Swapping side chains on a minibinder for dihydrofolate reductase

The target is a bacterial dihydrofolate reductase: MKVSLIVAVAENGVIGKDNDLIWDLPKDMRFFKETTMGHHVIMGRKNFESIPERFRPLPNRTNLVISRQIDYQAEGCVVLNSLEAALKVAQENGDPEPFIIGGGQIYKLALSNNLVDKIYLTKVHYSFEGDTFFPELSAEWKEISRVDHQADEKNIYNFSFITYAKGK

The starting binder, which serves as the first template, is: MTREEKLKEFERLAPLFSKFRKVIRKRYPFMSLADYFDSIRKDGSEGRKLAEKYKRYRELLFELFLA

This is the structural model for those sequences.
């Protein structure tokens, strides 16, 4: 099982504000959907609640929601009390590549506990005001691919799809 | 609504918010579109109408590209 993390991050490290997305990039949203389709997606409670209710759970993906609240309910989802428990469920279900999709606290926990094998990072080439930040990646993470995109009428910022893996 | 009809509505709205992005980037370089439309919603009926269009645009984004 290879554990992947998927994130979109601004030039200044911002990933969100007020538990909401701060940029509108349809090409990145499509990349997220296509990359995670058919897999387990692992998210914190606040990230789950940032998804509009009519789109919960994210379709065609097994939604695992991490909450310390023992009685938290999320219809159509599996609620777990730890990131490790979520990864165990994904492993037992035979998922070759579960995805950690946020938010900021879950990203920090996954990285600090060395639970991630691969990072799909969308770098948005603009800086925004925000209250949630992605941690700086340590030198062990190596860029293994990059695809650059220029802004257009629908994708209003320049951005890059970057894939990181741990070097040896 | 069908996916085709939603996509057509999204494509009709997208140039409007592309234009707002350019104006906001010059005047408020670190402000997102979401923050801008939240702020002008309080400025009367015209601001509320624009904010409602942006909310519809965001719903179409989620439906067409994420869900």
């Amino acid at each position: 099982m290879k554990v992947s993390l998927i994130v979109a991050v601004a030039e200044n490290g911002v990933i969100g504000k007020d538990n909401d997305l701060i940029w509108d990039l349809p090409k990145d949203m499509r990349f997220f959907k296509e990359t995670t389709m058919g897999h387990h997606v692992i998210m914190g409670r606040k990230n789950f609640e940032s998804i509009p209710e009519r789109f919960r759970p994210l379709p065609n993906r097994t939604n695992l929601v991490i909450s310390r609240q023992i009685d938290y309910q999320a219809e159509g989802c599996v609620v777990l009390n730890s990131l490790e428990a979520a990864l165990k469920v994904a492993q037992e279900n035979g998922d070759p590549e579960p995805f950690i999709i946020g938010g900021g606290q879950i990203y920090k926990l996954a990285l600090s506990n060395n639970l991630v094998d691969k990072i799909y990072l969308t770098k948005v080439h603009y800086s925004f005001e925000g209250d949630t930040f992605f941690p700086e990646l340590s030198a062990e993470w190596k860029e293994i691919s990059r695809v650059d995109h220029q802004a257009d009428e629908k994708n209003i910022y320049n951005f890059s799809f970057i894939t990181y893996a741990k070097g040896k | 609504m069908t996916r085709e009809e939603k996509l057509k509505e999204f494509e009709r709205l997208a140039p409007l918010f592309s234009k707002f992005r350019k104006v906001i980037r010059k005047r408020y370089p670190f402000m997102s579109l979401a923050d801008y439309f939240d702020s002008i919603r309080k400025d009367g009926s015209e601001g509320r109408k624009l904010a409602e269009k942006y909310k519809r645009y965001r719903e179409l984004l989620f439906e067409l590209f994420l869900a």

Every structure and effect on binding below is a computed estimate, not a measurement.

The binder's F65, in helix 3, rests against the target's P26 and M29. Where does F65->I stand relative to the template? Far behind in predicted binding. No reliable pose emerges, which suggests that a short, branched side chain cannot replace the flat ring.

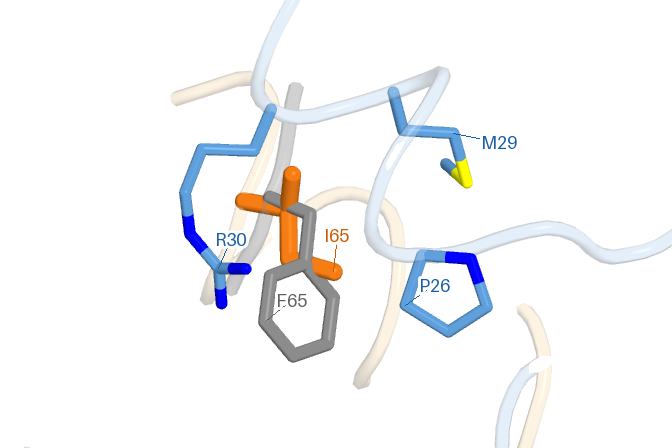
F65->I near the target's P26, M29 and R30, with the old side chain gray, the new one orange and target residues blue. Here and below, any dashes link polar atoms that lie close in one sampled model; the discussion ignores those that don't recur across predictions.

In helix 2, the binder's D35 forms a salt bridge with the target's K17 but lies near the like-charged D18. In helix 3, its L66 touches the target's F32 and L58. Does D35->F with L66->A outperform the template? No, it is predicted to do far worse. The model cannot place it with confidence. Losing the charge pair, the hydrophobic bulk or both could be responsible.

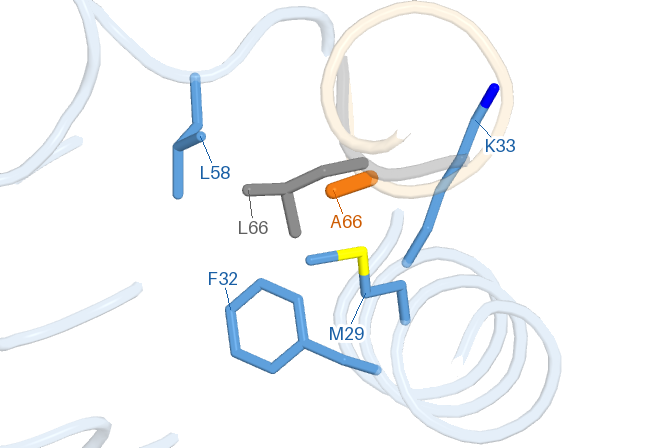
L66->A beside the target's M29, F32, K33 and L58.

The binder's L61, in helix 3, lies against the target's D24, P26 and M29. Does binding survive L61->Y intact? No, predicted binding weakens sharply. With no dependable pose to inspect, one can only infer that the larger, more polar ring suits this spot less than leucine.

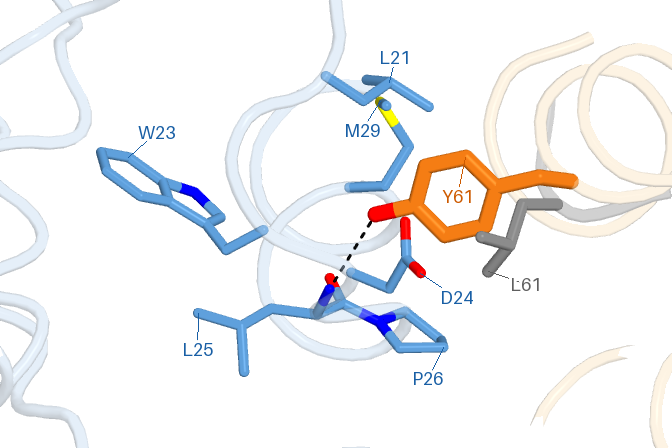
L61->Y among the target's L21, W23, D24, L25, P26 and M29.

Next door, the binder's F62 contacts the target's M29, P52 and F55. How does F62->L compare with the template? The predictions are about level, and the template stays. Leucine reaches the same residues, so this greasy patch apparently does not require a ring.

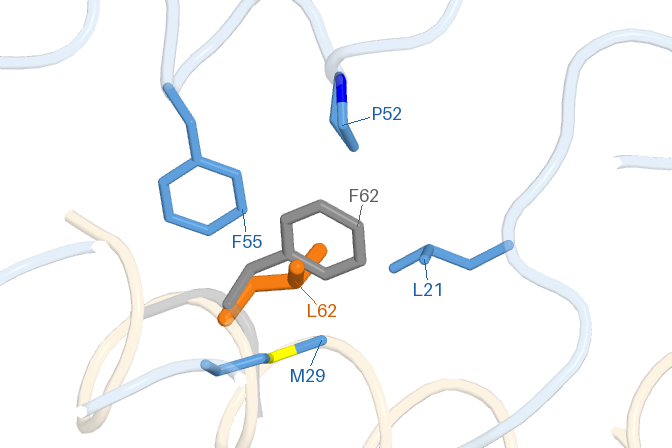
F62->L with the target's L21, M29, P52 and F55.

The binder's L33, in helix 2, touches the target's I156, while its E63, in helix 3, pairs with the target's R54 and leans on F55. Is L33->A with E63->S an improvement? No, it is expected to underperform. A33 only grazes the target's L21 and I22, and S63 keeps F55 but loses the salt bridge. The binder's R21 also loses a hydrogen bond to the target's I156 backbone. This design cannot separate the two swaps.

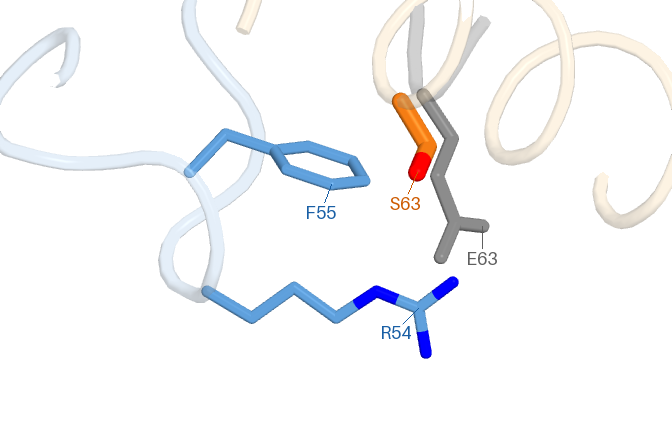
E63->S next to the target's R54 and F55.

In helix 1, the binder's E11 lies along the target's K154 and forms a salt bridge with it. Does binding hold up under E11->P? No, it weakens in the prediction. Proline makes no lasting contact with the target. The missing charge pair probably matters, and proline may also strain the helix.

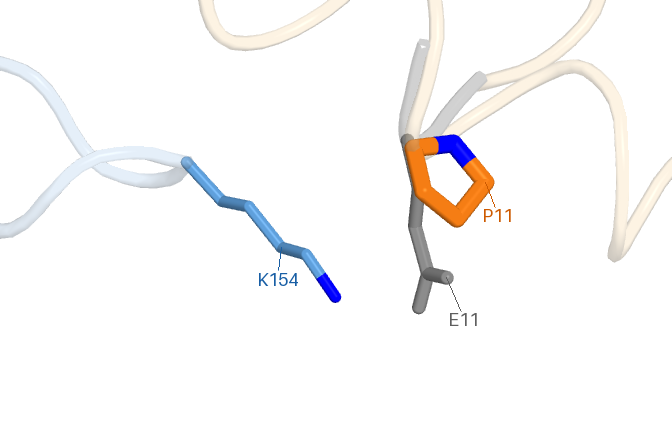
E11->P near the target's K154.

The binder's R58, in helix 3, forms salt bridges with the target's D20 and D24, and its L61 sits against the target's D24, P26 and M29. Where does R58->W with L61->F land? Far behind the template, by prediction. No trustworthy pose results. Tryptophan cannot balance the two acids, and a ring at 61 may crowd the surface, but either swap could dominate.

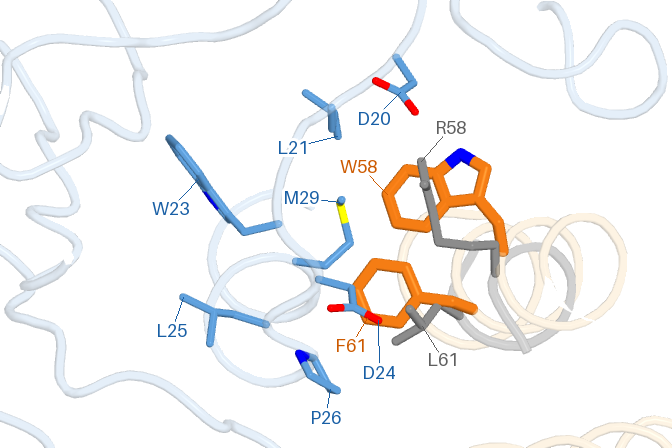
R58->W and L61->F facing the target's D20, L21, W23, D24, L25, P26 and M29.

The binder's E11 pairs with the target's K154, and its loop residue F30 touches the target's S127 and bonds backbone to backbone with E129. Does E11->K with F30->Y beat the template? No, its computed binding is weaker. Y30 preserves both contacts, whereas K11 puts a positive charge beside K154. That repulsion is the likelier cause, although the swaps come together.

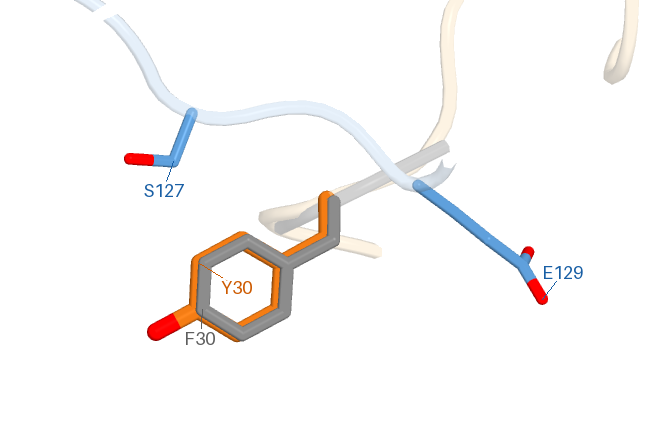
F30->Y alongside the target's S127 and E129.

The binder's F30 meets the target's S127 and E129, and its L61 meets D24, P26 and M29. Does binding survive F30->R with L61->Y intact? No, it is predicted to weaken. R30 keeps the backbone bond and shifts its packing to the target's E129. Y61 finds a pose this time, adding a hydrogen bond to the target's L25 backbone, but binder helix 1 loses contacts with the target's E153, K154 and I156. Accommodating tyrosine may cost contacts elsewhere. Why the pair falls less than L61->Y alone is unclear.

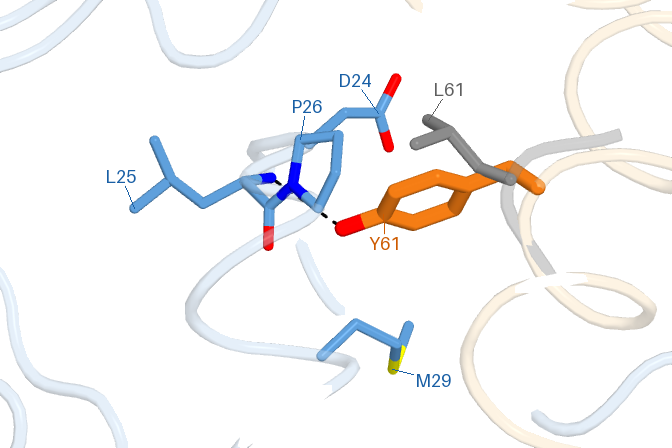
L61->Y against the target's D24, L25, P26 and M29.

The ring of the binder's F65 covers the target's P26 and M29. Where does F65->H stand? Behind the template in predicted binding. Histidine keeps P26 and gains hydrogen bonds to the target's R30, but loses M29. Together with the larger fall for isoleucine, this suggests the site favors a ring, preferably a nonpolar one.

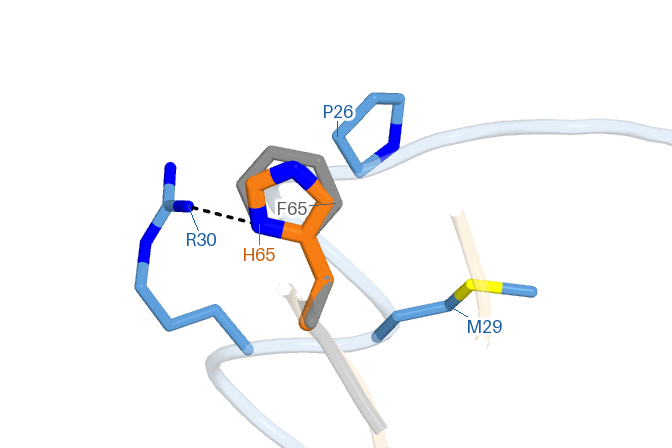
F65->H with the target's P26, M29 and R30.

The binder's E63 pairs with the target's R54 and touches F55. Does E63->A alone outperform the template? Yes, it is predicted to bind better and becomes the template. Alanine still touches F55, and although the salt bridge goes, the binder's R56 no longer sits near the like-charged R54. That repulsion also disappears in earlier designs that gain nothing, so alanine's preference for helices and nonpolar neighbors may be the better explanation.

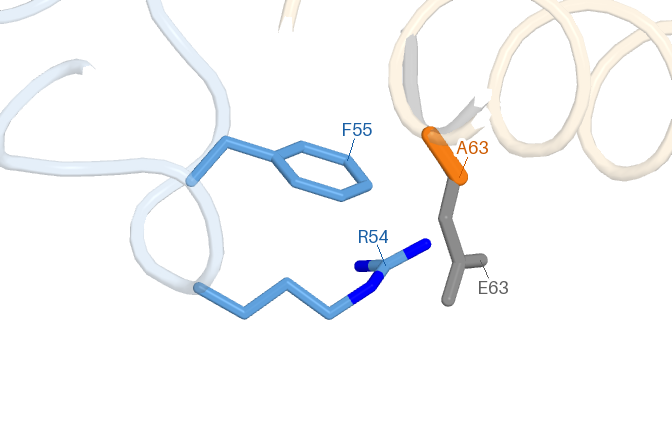
E63->A beside the target's R54 and F55.

In helix 1, the binder's R21 lies against the target's I156 and Y157 and hydrogen-bonds to the I156 backbone. Does binding survive R21->N intact? Yes, and the prediction improves, so this swap joins E63->A in the template. Asparagine retains those contacts and adds a hydrogen bond to Y157. Its short amide seems well placed for polar partners here.

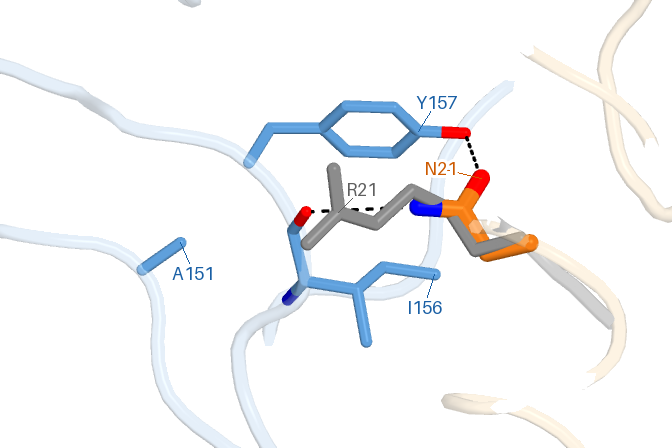
R21->N near the target's A151, I156 and Y157.

The binder's R25, in helix 1, touches the target's Y126, and its F62 touches M29, P52 and F55. How does R25->W with F62->W compare? It trails the template badly in the prediction. W25 adds a hydrogen bond to Y126, while W62 leaves M29 and reaches the target's L21 and I51. The binder's L66 also loses the target's L58. Tryptophan at 62 may be too bulky, though neither swap is isolated.

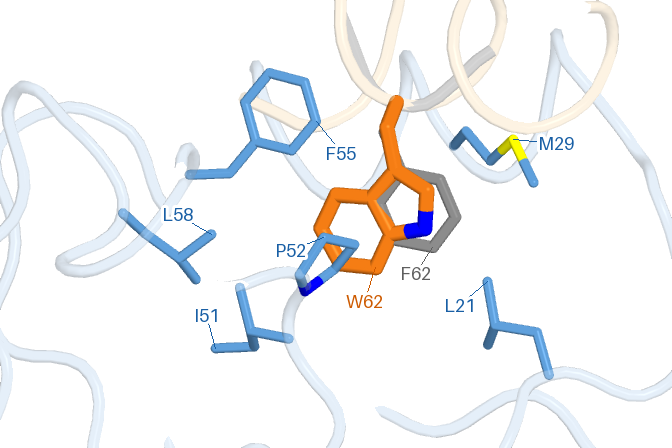
F62->W among the target's L21, M29, I51, P52, F55 and L58.

The binder's N21 hydrogen-bonds to the target's Y157 and the backbone of I156. Is N21->M better than the template? No, it is computed to bind less well. Methionine touches both residues but forms neither bond, suggesting that packing alone is not enough here.

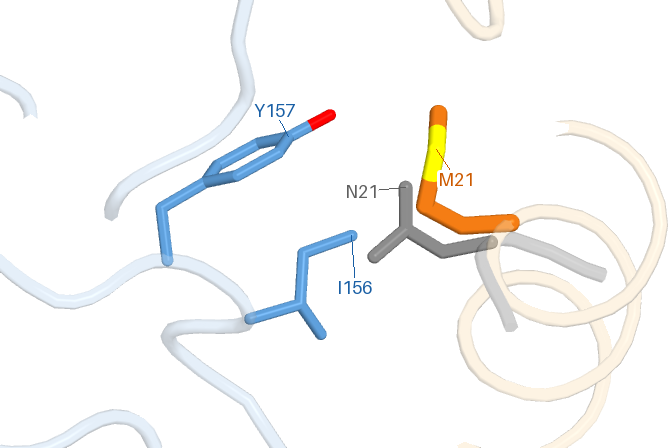
N21->M with the target's I156 and Y157.

The binder's F20, in helix 1, has no consistent contact with the target. Does binding come through F20->A intact? Yes, predicted binding is about the same, and the template is kept. Alanine makes no steady contact either, which probably explains the indifference.

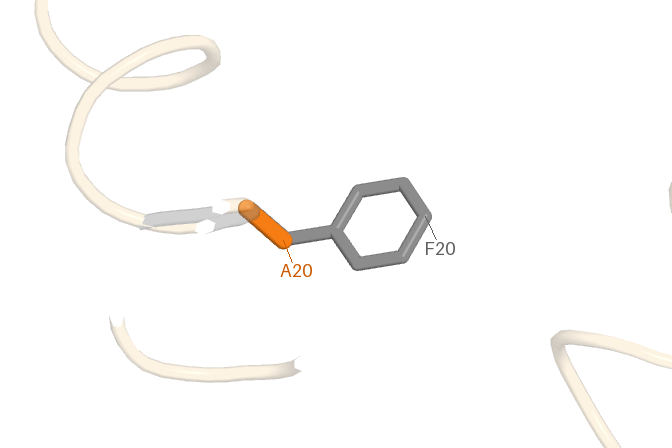
F20->A, with no target residue close enough to be drawn.

The binder's P15, in helix 1, touches the target's E153. Its terminal A67 touches the target's F55 and P59 and hydrogen-bonds to K33 through its own backbone. Where does P15->F with A67->V stand? Ahead in predicted binding, and both swaps enter the template. Each keeps its contacts. Elsewhere, the binder's A14, Y57 and R58 gain packing on the target's K154, D24 and L21, respectively, while some contacts go, including N21's bond to the I156 backbone. Removing proline may steady the helix, and valine may cover the nonpolar patch better, but neither can be credited alone.

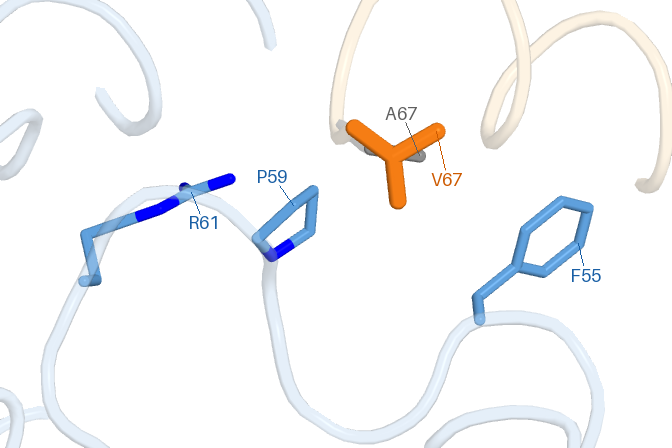
A67->V near the target's F55, P59 and R61.

In helix 1, the binder's A14 touches the target's K154, and its N21 touches I156 and hydrogen-bonds to Y157. Does A14->N with N21->F outperform the template? No, it is expected to do much worse. N14 adds a hydrogen bond to the target's E153 backbone, but F21 loses the bond to Y157, and the binder's F15 and R58 shed contacts. This echoes methionine at 21, though N14 may contribute.

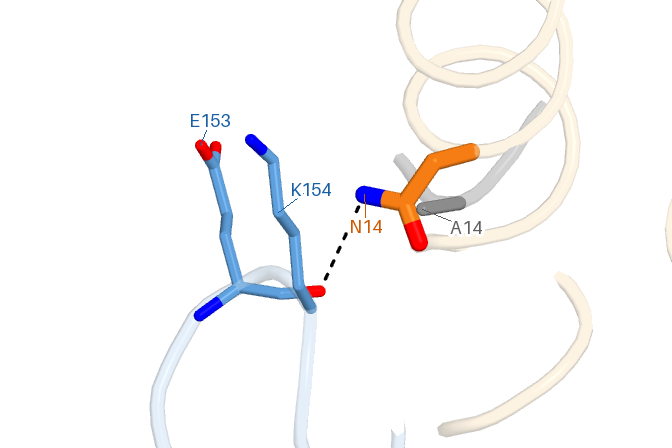
A14->N beside the target's E153 and K154.

The binder's F10, in helix 1, rests on the target's P26. Does binding survive F10->I intact? No, the prediction drops steeply. Isoleucine leaves P26 for the target's K154, and the binder's E11 ends up near the like-charged E153. As at 65, a flat ring seems to suit the target's proline better than a branched chain.

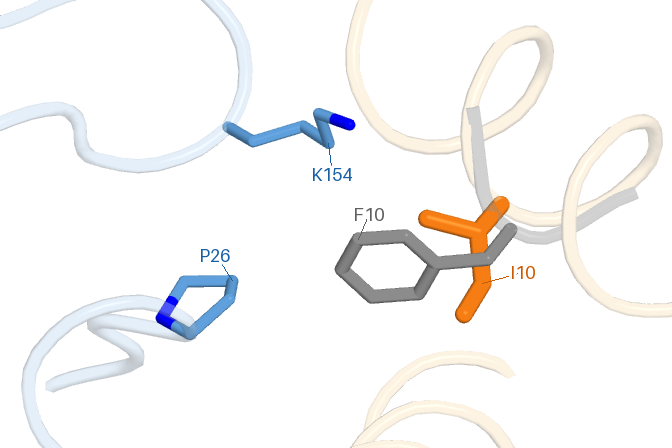
F10->I with the target's P26 and K154.

The best design overall carries P15->F, R21->N, E63->A and A67->V. It has a confidently modelled interface and is predicted to bind far better than the start: MTREEKLKEFERLAFLFSKFNKVIRKRYPFMSLADYFDSIRKDGSEGRKLAEKYKRYRELLFALFLV

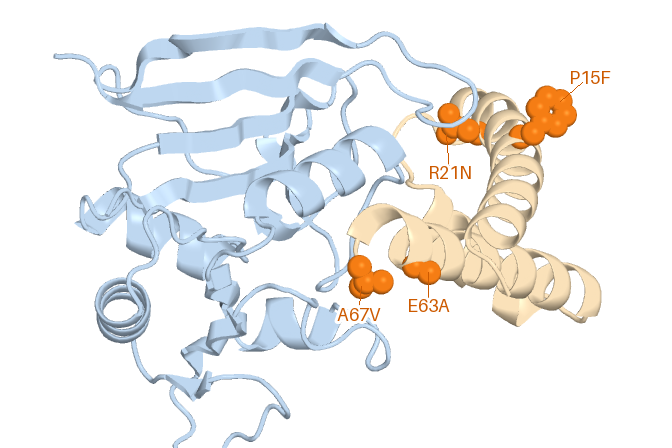
The final complex, with the target pale blue, the binder pale orange and side chains that differ from the start as orange spheres.

The predictions favor a binder that covers the target's P26 and M29 with nonpolar side chains: phenylalanine at binder positions 10 and 65, and leucine at 61. The neighboring patch around the target's P52 and F55 accepts phenylalanine or leucine at 62, with alanine preferred to glutamate at 63. Leucine at 66 and valine at 67 extend this cover, and phenylalanine at 15 meets the target's E153, though none of these is tested alone.

Among polar contacts, the predictions favor asparagine at 21, bonding to the target's Y157, and an acid at 11, facing K154. The binder's R58 and D35 also keep their salt bridges, with less direct evidence of their worth. The swaps to avoid are isoleucine at 10 or 65, histidine at 65, larger rings at 61, nonpolar residues at 21 and proline at 11, and probably lysine at 11 and tryptophan at 62. In these models, an added hydrogen bond does not make up for disturbed packing around the target's P26 and M29.